# Redesigning a small binder against a CS domain-containing protein

The target is a CS domain-containing protein from Brachionus; the sequence shown may be one domain of it.

Target sequence: MPNETVPPFSFEEKNDNAVFILVIDGLKVHRTMSSMFKKQPSNAMVQNQIITEQAINFSIQMNDSKKLYRFQIKRLPTRINPDKCKVEFEKEKVVITLLKSEAETWKQFSESDYETIHLVKS

Starting binder sequence: FRARSAYAEFGGRPIKFFFGKALSPAKVFKYAFKIDPSLKNAEAIYFIYKDENGKPRIERVKVKDYQ

This is the structural model for those sequences.
Amino acid sequence: MPNETVPPFSFEEKNDNAVFILVIDGLKVHRTMSSMFKKQPSNAMVQNQIITEQAINFSIQMNDSKKLYRFQIKRLPTRINPDKCKVEFEKEKVVITLLKSEAETWKQFSESDYETIHLVKS
Amino acid sequence: FRARSAYAEFGGRPIKFFFGKALSPAKVFKYAFKIDPSLKNAEAIYFIYKDENGKPRIERVKVKDYQ
Repeated sequence: MPNETVPPFSFEEKNDNAVFILVIDGLKVHRTMSSMFKKQPSNAMVQNQIITEQAINFSIQMNDSKKLYRFQIKRLPTRINPDKCKVEFEKEKVVITLLKSEAETWKQFSESDYETIHLVKS
Repeated sequence: FRARSAYAEFGGRPIKFFFGKALSPAKVFKYAFKIDPSLKNAEAIYFIYKDENGKPRIERVKVKDYQ
């Protein structure tokens, strides 16, 4: 049975980008000629990387532990431009940048299925 | 207390954190620093948790207390 887990993650909006950073404990990266010298996982395999106009399904499995991390949002708050989104790998984390095609702030997304969250109050 | 989410305001923009389960402040800072190491220079992180009645609460926790 796969050990499937939602990783700890952060959400931040930068201009028209929605940026998610997933903590993947133990993730290592390397650059290769076949990856055009972009950092890629060296001890894990990406199982899904599906980005549509309103959804993302990303999963990565660690080679040694077989632990499977899944980050999936079946319906994003607004549409995005899938061709201009990116997934970048770094030590211990994955950075997912989604380019929104609409100006609406994703406040509603912050109250996602995983927890009830109020916006910052002082 | 233990928090399932948190936020920080550093560099002029809020960053929200989601942990998938309730975590101690030490673990929250561990994950926050992995996401953005510059948060070690922030003054505080705001923890979002539910009290025993299920009511959401926010607790400001100083970074220096967990370095």

Both the structures and the effects of each sequence change described here were computed, the effects being inferred from how a structure prediction model judged the interface; nothing was measured.

## 1. R13F, F18Q, P56H and I58D

This variant combined four substitutions in the binder: R to F at position 13, F to Q at position 18, P to H at position 56 and I to D at position 58. Its predicted affinity for the target decreased sharply, so the starting design remained the best design so far.

In that design, F18 sat on strand 2, where its backbone paired with the backbone of target F9 and its ring lay against F9 and I117. R13, on the same strand, only grazed E12, E13 and K14, while P56 and I58 on strand 4 had no lasting contact with the target. The variant had no reliable predicted placement on the target. Swapping a greasy ring for polar glutamine at position 18 probably hurt, but the four changes cannot be separated.

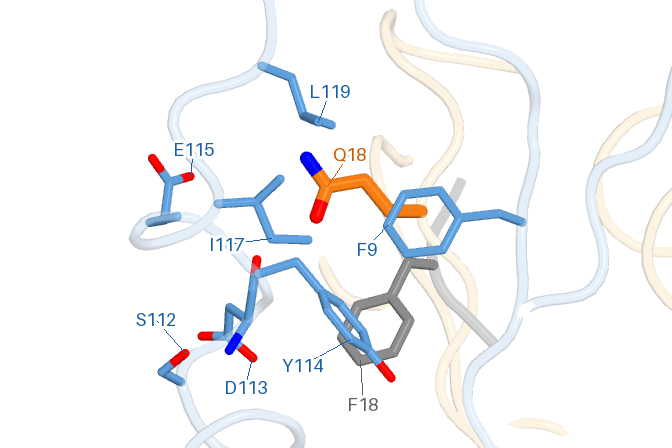
Close-up of F18Q, with the old side chain in gray, the new one in orange and target residues including F9, Y114 and I117 in blue. Here and below, any dashes link polar atoms that lie close in one sampled model; the text follows the consensus of the predictions, so the two can differ.

## 2. I35L

The next variant carried I to L at position 35. Set against the best design so far, its predicted affinity came out far behind, and the substitution was dropped.

I35 lies on helix 1 of the binder. Its side chain nestled against S10, I21 and V23 of the target, and its backbone hydrogen-bonded to K93. With leucine there, the model no longer gave a dependable docked arrangement. Leucine is as greasy as isoleucine and about the same size, but it branches at a different point. The likely inference is that this site is sensitive to side-chain shape as well as to hydrophobicity.

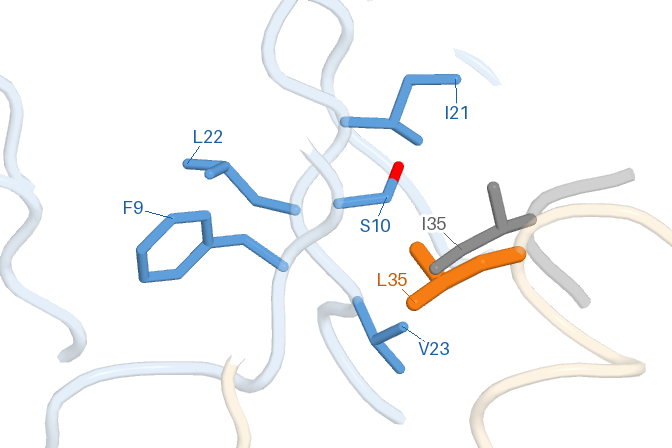
Close-up of I35L, with target residues F9, S10, I21, L22 and V23.

## 3. I15V, F17L, I48M and K50A

Four substitutions were made together: I to V at position 15, F to L at position 17, I to M at position 48 and K to A at position 50. As a result, predicted affinity decreased plainly, and the best design so far stayed as it was.

I15 and F17 sit on strand 2. I15 had lain against target E12; the smaller valine made only glancing contact with S10, F11 and E12. L17 kept the contact with S10 that F17 had made. Positions 48 and 50, on strand 3, did not touch the target before or after. R13 gained a contact with E12 and K34 one with V23, yet these did not offset the loss. Valine's smaller greasy surface may have contributed, though no single change can be blamed.

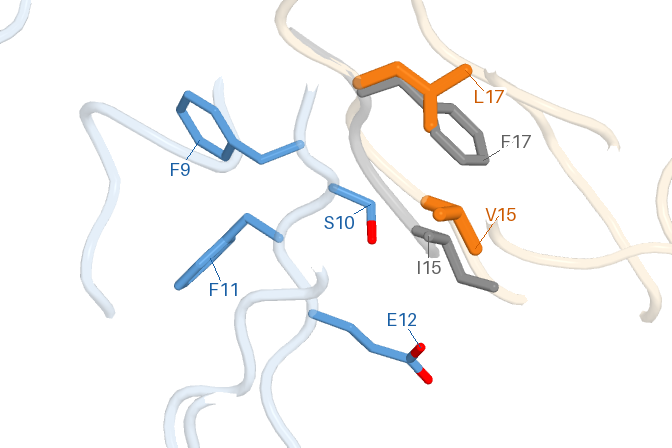
Close-up of I15V and F17L, with target residues F9, S10, F11 and E12.

## 4. P14E

This variant had one substitution, P to E at position 14. With it in place, the best design so far was predicted to be outperformed by a wide margin as a binder of the target. E14 was carried forward.

Position 14 is on strand 2, between R13 and I15. Both the old proline and the new glutamate only skimmed target F11 and E12, so direct contacts do not explain the gain. Nor would a negative charge near E12 be expected to help by itself. One possible reason lies within the binder: proline has no backbone hydrogen to donate and often fits poorly in a strand, whereas glutamate has no such limitation.

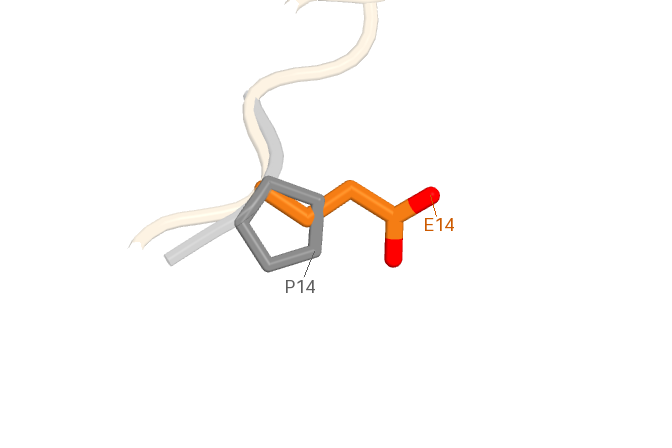
Close-up of P14E, where no target residue is close enough to be drawn.

## 5. K16D

The fifth variant replaced K with D at position 16. Affinity for the target was predicted to be maintained, with no clear difference either way, so K16 was kept.

Position 16 is on strand 2, where the binder's backbone pairs with the backbone of target F11. That pairing survived the substitution, and D16 added a hydrogen bond to S110. Reversing the side chain's charge therefore cost little in the prediction. The retained backbone pairing is a reasonable explanation, since it does not depend on which side chain is present.

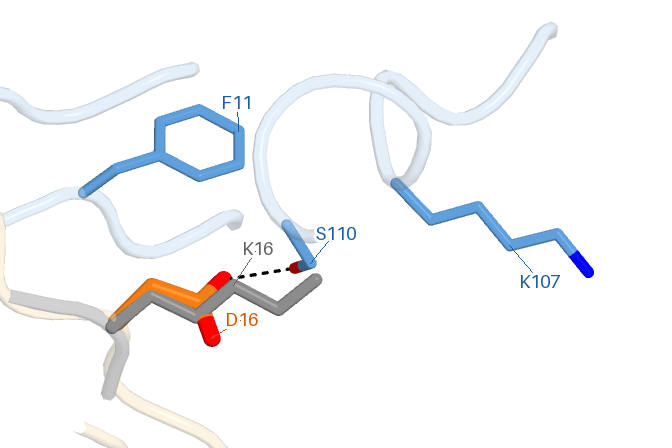
Close-up of K16D, with target residues F11, K107 and S110.

## 6. R13A

Here the substitution was R to A at position 13. The variant's predicted affinity for the target decreased greatly, and R13 was retained.

By this stage R13, on strand 2, formed a salt bridge with target E12, although its positive charge also lay near that of K14. Alanine is short and uncharged; it could only brush against E12. Losing the salt bridge is the likeliest reason for the drop, and it suggests that the attraction to E12 outweighed any repulsion from K14.

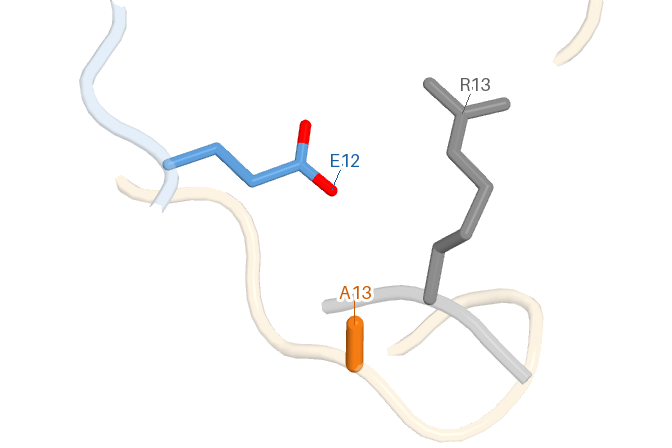
Close-up of R13A, with target residue E12.

## 7. R13S

The same position was then changed from R to S. Compared with the best design so far, the variant's predicted affinity came out far behind, and the arginine stayed.

R13 again began with its salt bridge to E12 and its like-charged neighbor K14. Serine is polar, but it is short and carries no charge, and in this model it kept no lasting contact with the target. As with alanine, the missing charge pair is the probable cause. Polarity alone did not replace it.

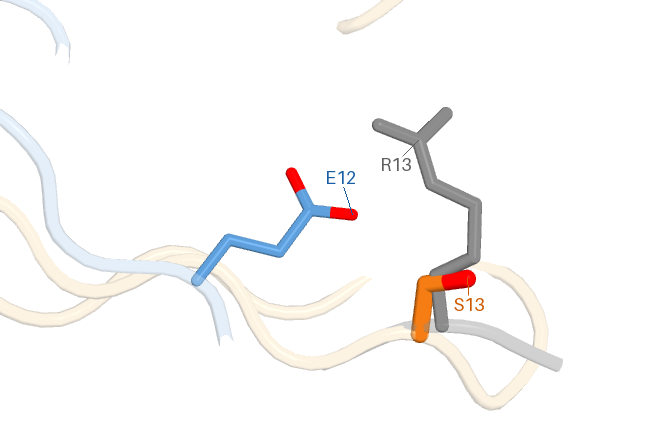
Close-up of R13S, with target residue E12.

## 8. I35K

This variant put K in place of I at position 35. As a result, predicted affinity decreased by a large amount, and I35 was kept.

The isoleucine on helix 1 lay against S10, I21 and V23, with its backbone bonded to K93. Once lysine replaced it, the binder had no trustworthy predicted position on the target. A charged side chain would be poorly suited to the greasy surface formed by I21 and V23, and K93 nearby is also positive. That mismatch is the likely reason.

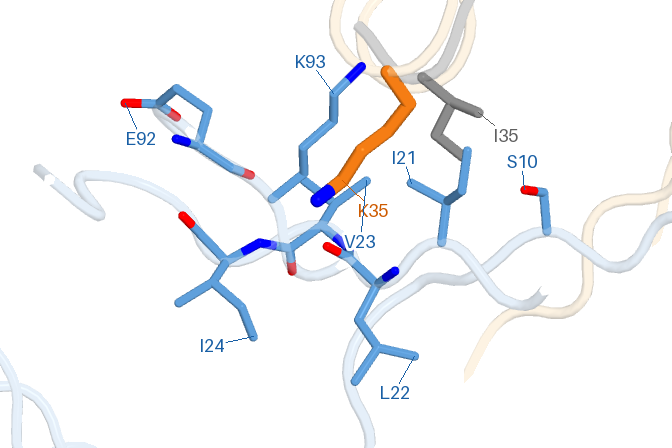
Close-up of I35K, the variant laid onto the earlier design's pose, with target residues including S10, I21, V23 and K93.

## 9. K34H

The substitution was K to H at position 34. Had it gone ahead, the best design so far would have remained the better binder of the target by prediction, with a plain margin between them. K34 was kept.

K34, on helix 1, formed salt bridges with target D25 and E92. Histidine rested against V23 and E92 and hydrogen-bonded to the backbone of E92, but both salt bridges were gone. Histidine is shorter than lysine and usually mostly uncharged near neutral pH, so weaker attraction to this acidic pair probably explains the decline.

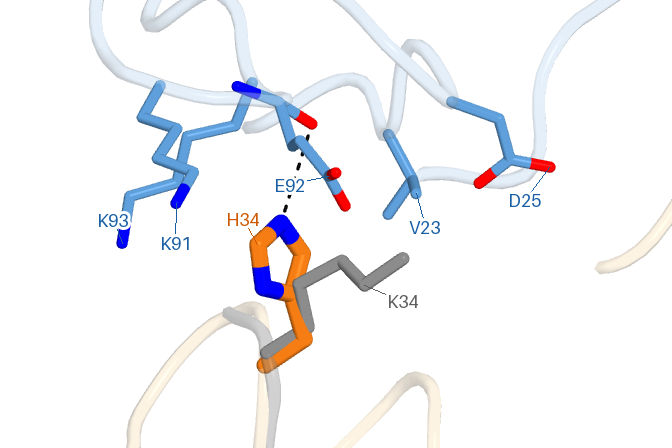
Close-up of K34H, with target residues V23, D25, K91, E92 and K93.

## 10. F47L

The tenth variant carried F to L at position 47. Its affinity for the target was predicted to improve plainly, and L47 joined E14 in the best design so far.

Position 47 is on strand 3 and touched no part of the target with either residue. The one recorded change at the interface was elsewhere: I35 gained a contact with F9. An indirect effect through the binder's own packing is possible, but the contacts do not establish it.

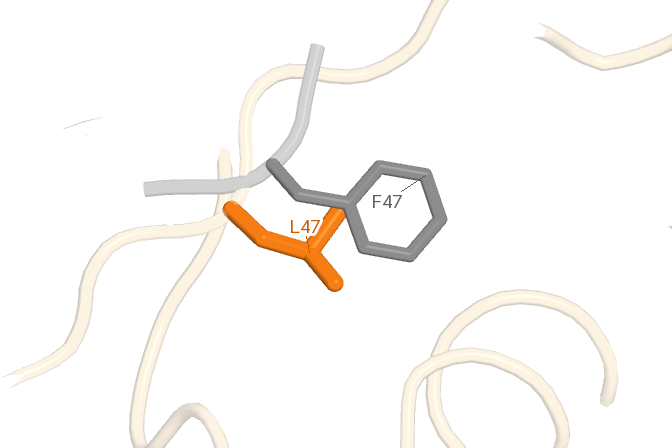
Close-up of F47L, where no target residue is close enough to be drawn.

## 11. K34H, with L47 present

K to H at position 34 was tried again, now on the updated design. The variant's predicted affinity for the target decreased sharply, a larger drop than before, and K34 stayed.

In this background K34 bridged D25 and E92, and its backbone also hydrogen-bonded to K93. With histidine, no convincing docked arrangement emerged. Loss of a dependable positive charge facing two acids again fits the result, though it does not explain why the drop was larger this time.

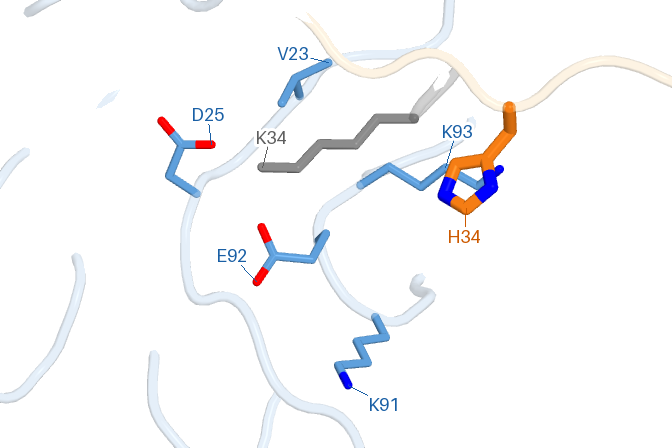
Close-up of K34H, the variant laid onto the earlier design's pose, with target residues V23, D25, K91, E92 and K93.

## 12. G20V

This variant changed G to V at position 20. Against the best design so far, its predicted affinity came out far behind, and the glycine was retained.

G20 is in a loop just after strand 2 and made no lasting contact with the target. Even so, the valine version could not be placed on the target with any assurance. Glycine can adopt backbone shapes that a branched residue such as valine cannot easily reach, so the loop itself may have been disturbed.

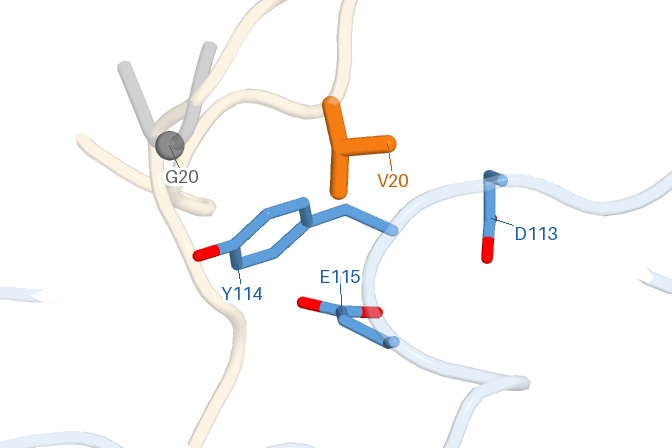
Close-up of G20V, the variant laid onto the earlier design's pose, with target residues D113, Y114 and E115.

## 13. F17Y

F was replaced by Y at position 17. As a result, predicted affinity held at about the same level, and F17 was kept.

This strand 2 side chain lay against target S10 both before and after the change. I35 lost its contact with F9, without a clear overall penalty. Tyrosine keeps the aromatic ring and adds a hydroxyl group, so the preserved ring probably accounts for the near-equal result.

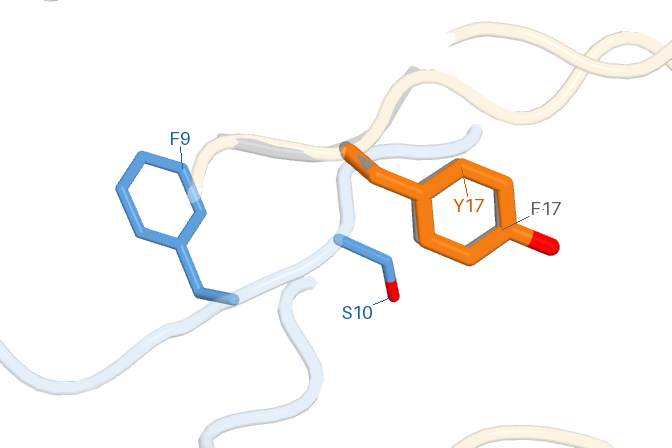
Close-up of F17Y, with target residues F9 and S10.

## 14. R13L

The substitution was R to L at position 13. Had it gone ahead, the best design so far would have remained much the better binder of the target, according to the prediction. R13 stayed.

Leucine lay against both E12 and K14, so the side chain still met the target. What disappeared was the salt bridge to E12. Greasy contact with two charged residues is probably a poor substitute for a charge pair, which agrees with the alanine and serine results.

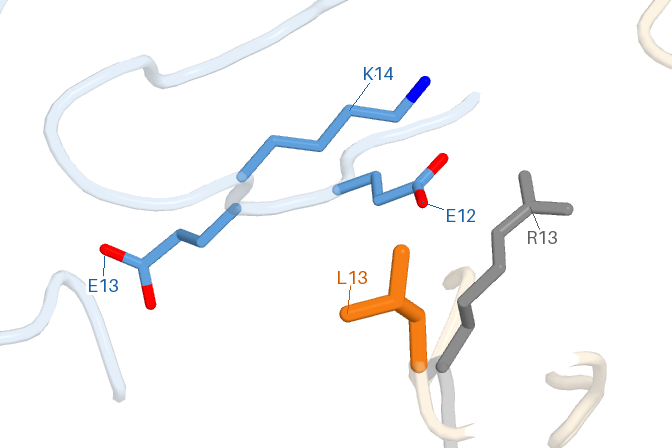
Close-up of R13L, with target residues E12, E13 and K14.

## 15. R13S, with L47 present

R to S at position 13 was repeated on the updated design. Affinity for the target was predicted to worsen plainly, though less severely than in the earlier serine test. The arginine was kept.

This time S13 did form a hydrogen bond to E12, but it replaced a salt bridge, and I35 lost its contact with F9. The hydrogen bond may have softened the loss; it did not make up for the missing positive charge.

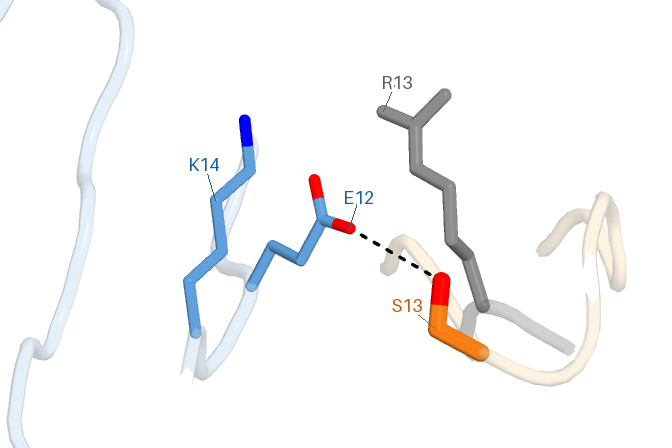
Close-up of R13S, with target residues E12 and K14.

## 16. R13A, F17L, F18Y and I35S

Four interface positions changed together: R to A at position 13, F to L at position 17, F to Y at position 18 and I to S at position 35. The variant's predicted affinity for the target decreased greatly, and none of the changes was kept.

Before the change, R13 bridged E12, F17 covered S10, F18 lay against F9, Y114 and I117, and I35 reached F9, S10, I21 and V23. The combined variant had no credible predicted docking. Removing a charge and shrinking greasy side chains at once probably undercut the interface, but the share due to each substitution is unknown.

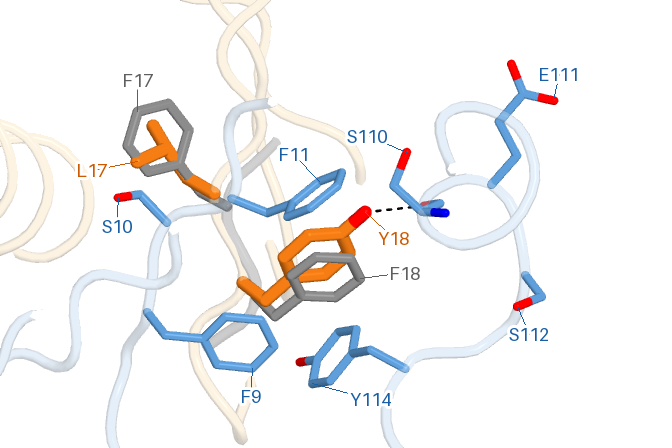
Close-up of F18Y and F17L, with target residues including F9, S10, F11 and Y114.

## 17. F1M, K27T, F29M and E59A

The substitutions were F to M at position 1, K to T at position 27, F to M at position 29 and E to A at position 59. Set against the best design so far, the variant's predicted affinity came out plainly ahead, and all four were carried forward.

Position 1 is in a loop, 27 and 29 are on helix 1, and 59 is on strand 4. None touched the target before or after. F18 lost its contact with I117 and I35 its contact with F9, so the listed contacts do not explain the gain, and no one substitution can claim it.

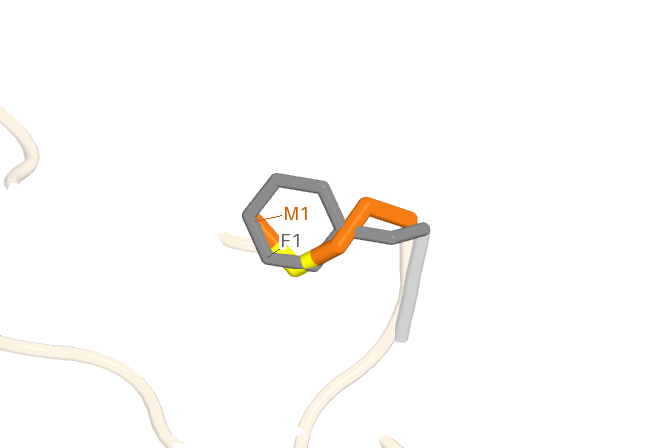
Close-up of F1M, where no target residue is close enough to be drawn.

## The final design

The last variant was the best overall, with a large predicted gain over the starting design. It carries P14E, F47L, F1M, K27T, F29M and E59A.

Final binder sequence: MRARSAYAEFGGREIKFFFGKALSPATVMKYAFKIDPSLKNAEAIYLIYKDENGKPRIARVKVKDYQ

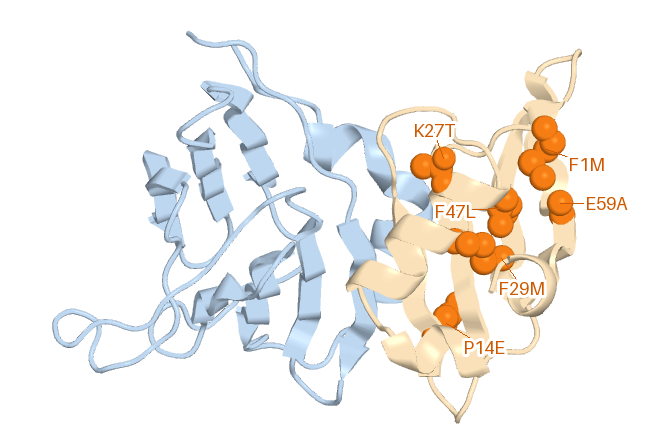
The whole final complex, with the target in pale blue, the binder in pale orange and the side chains that differ from the start as orange spheres.

## What this target wants from a binder

The predictions favor a binder that lays strand 2 along target residues F9 to E12 and sets helix 1 against I21, V23, D25 and E92.

Position 13 needs a long, positive side chain facing E12: alanine, serine and leucine each fell short alone. Position 34 needs lysine's charge near D25 and E92; histidine lost ground twice. Position 35 favors isoleucine specifically, since both leucine and lysine were predicted to be much weaker.

At position 17 an aromatic ring works, with or without a hydroxyl; leucine appeared only in mixed variants that declined. Position 16 tolerates either charge while its backbone pairs with F11. I15, F18 and Y31 also contribute greasy contacts, but substitutions at 15 and 18 were never tested alone, and Y31 was never changed.

Away from direct contact, the predictions favor glutamate over proline at 14, leucine over phenylalanine at 47 and glycine over valine at 20. The changes at 1, 27, 29 and 59 are favored only as a set. Above all, avoid removing the charges that face the target's acids, or altering the isoleucine at 35.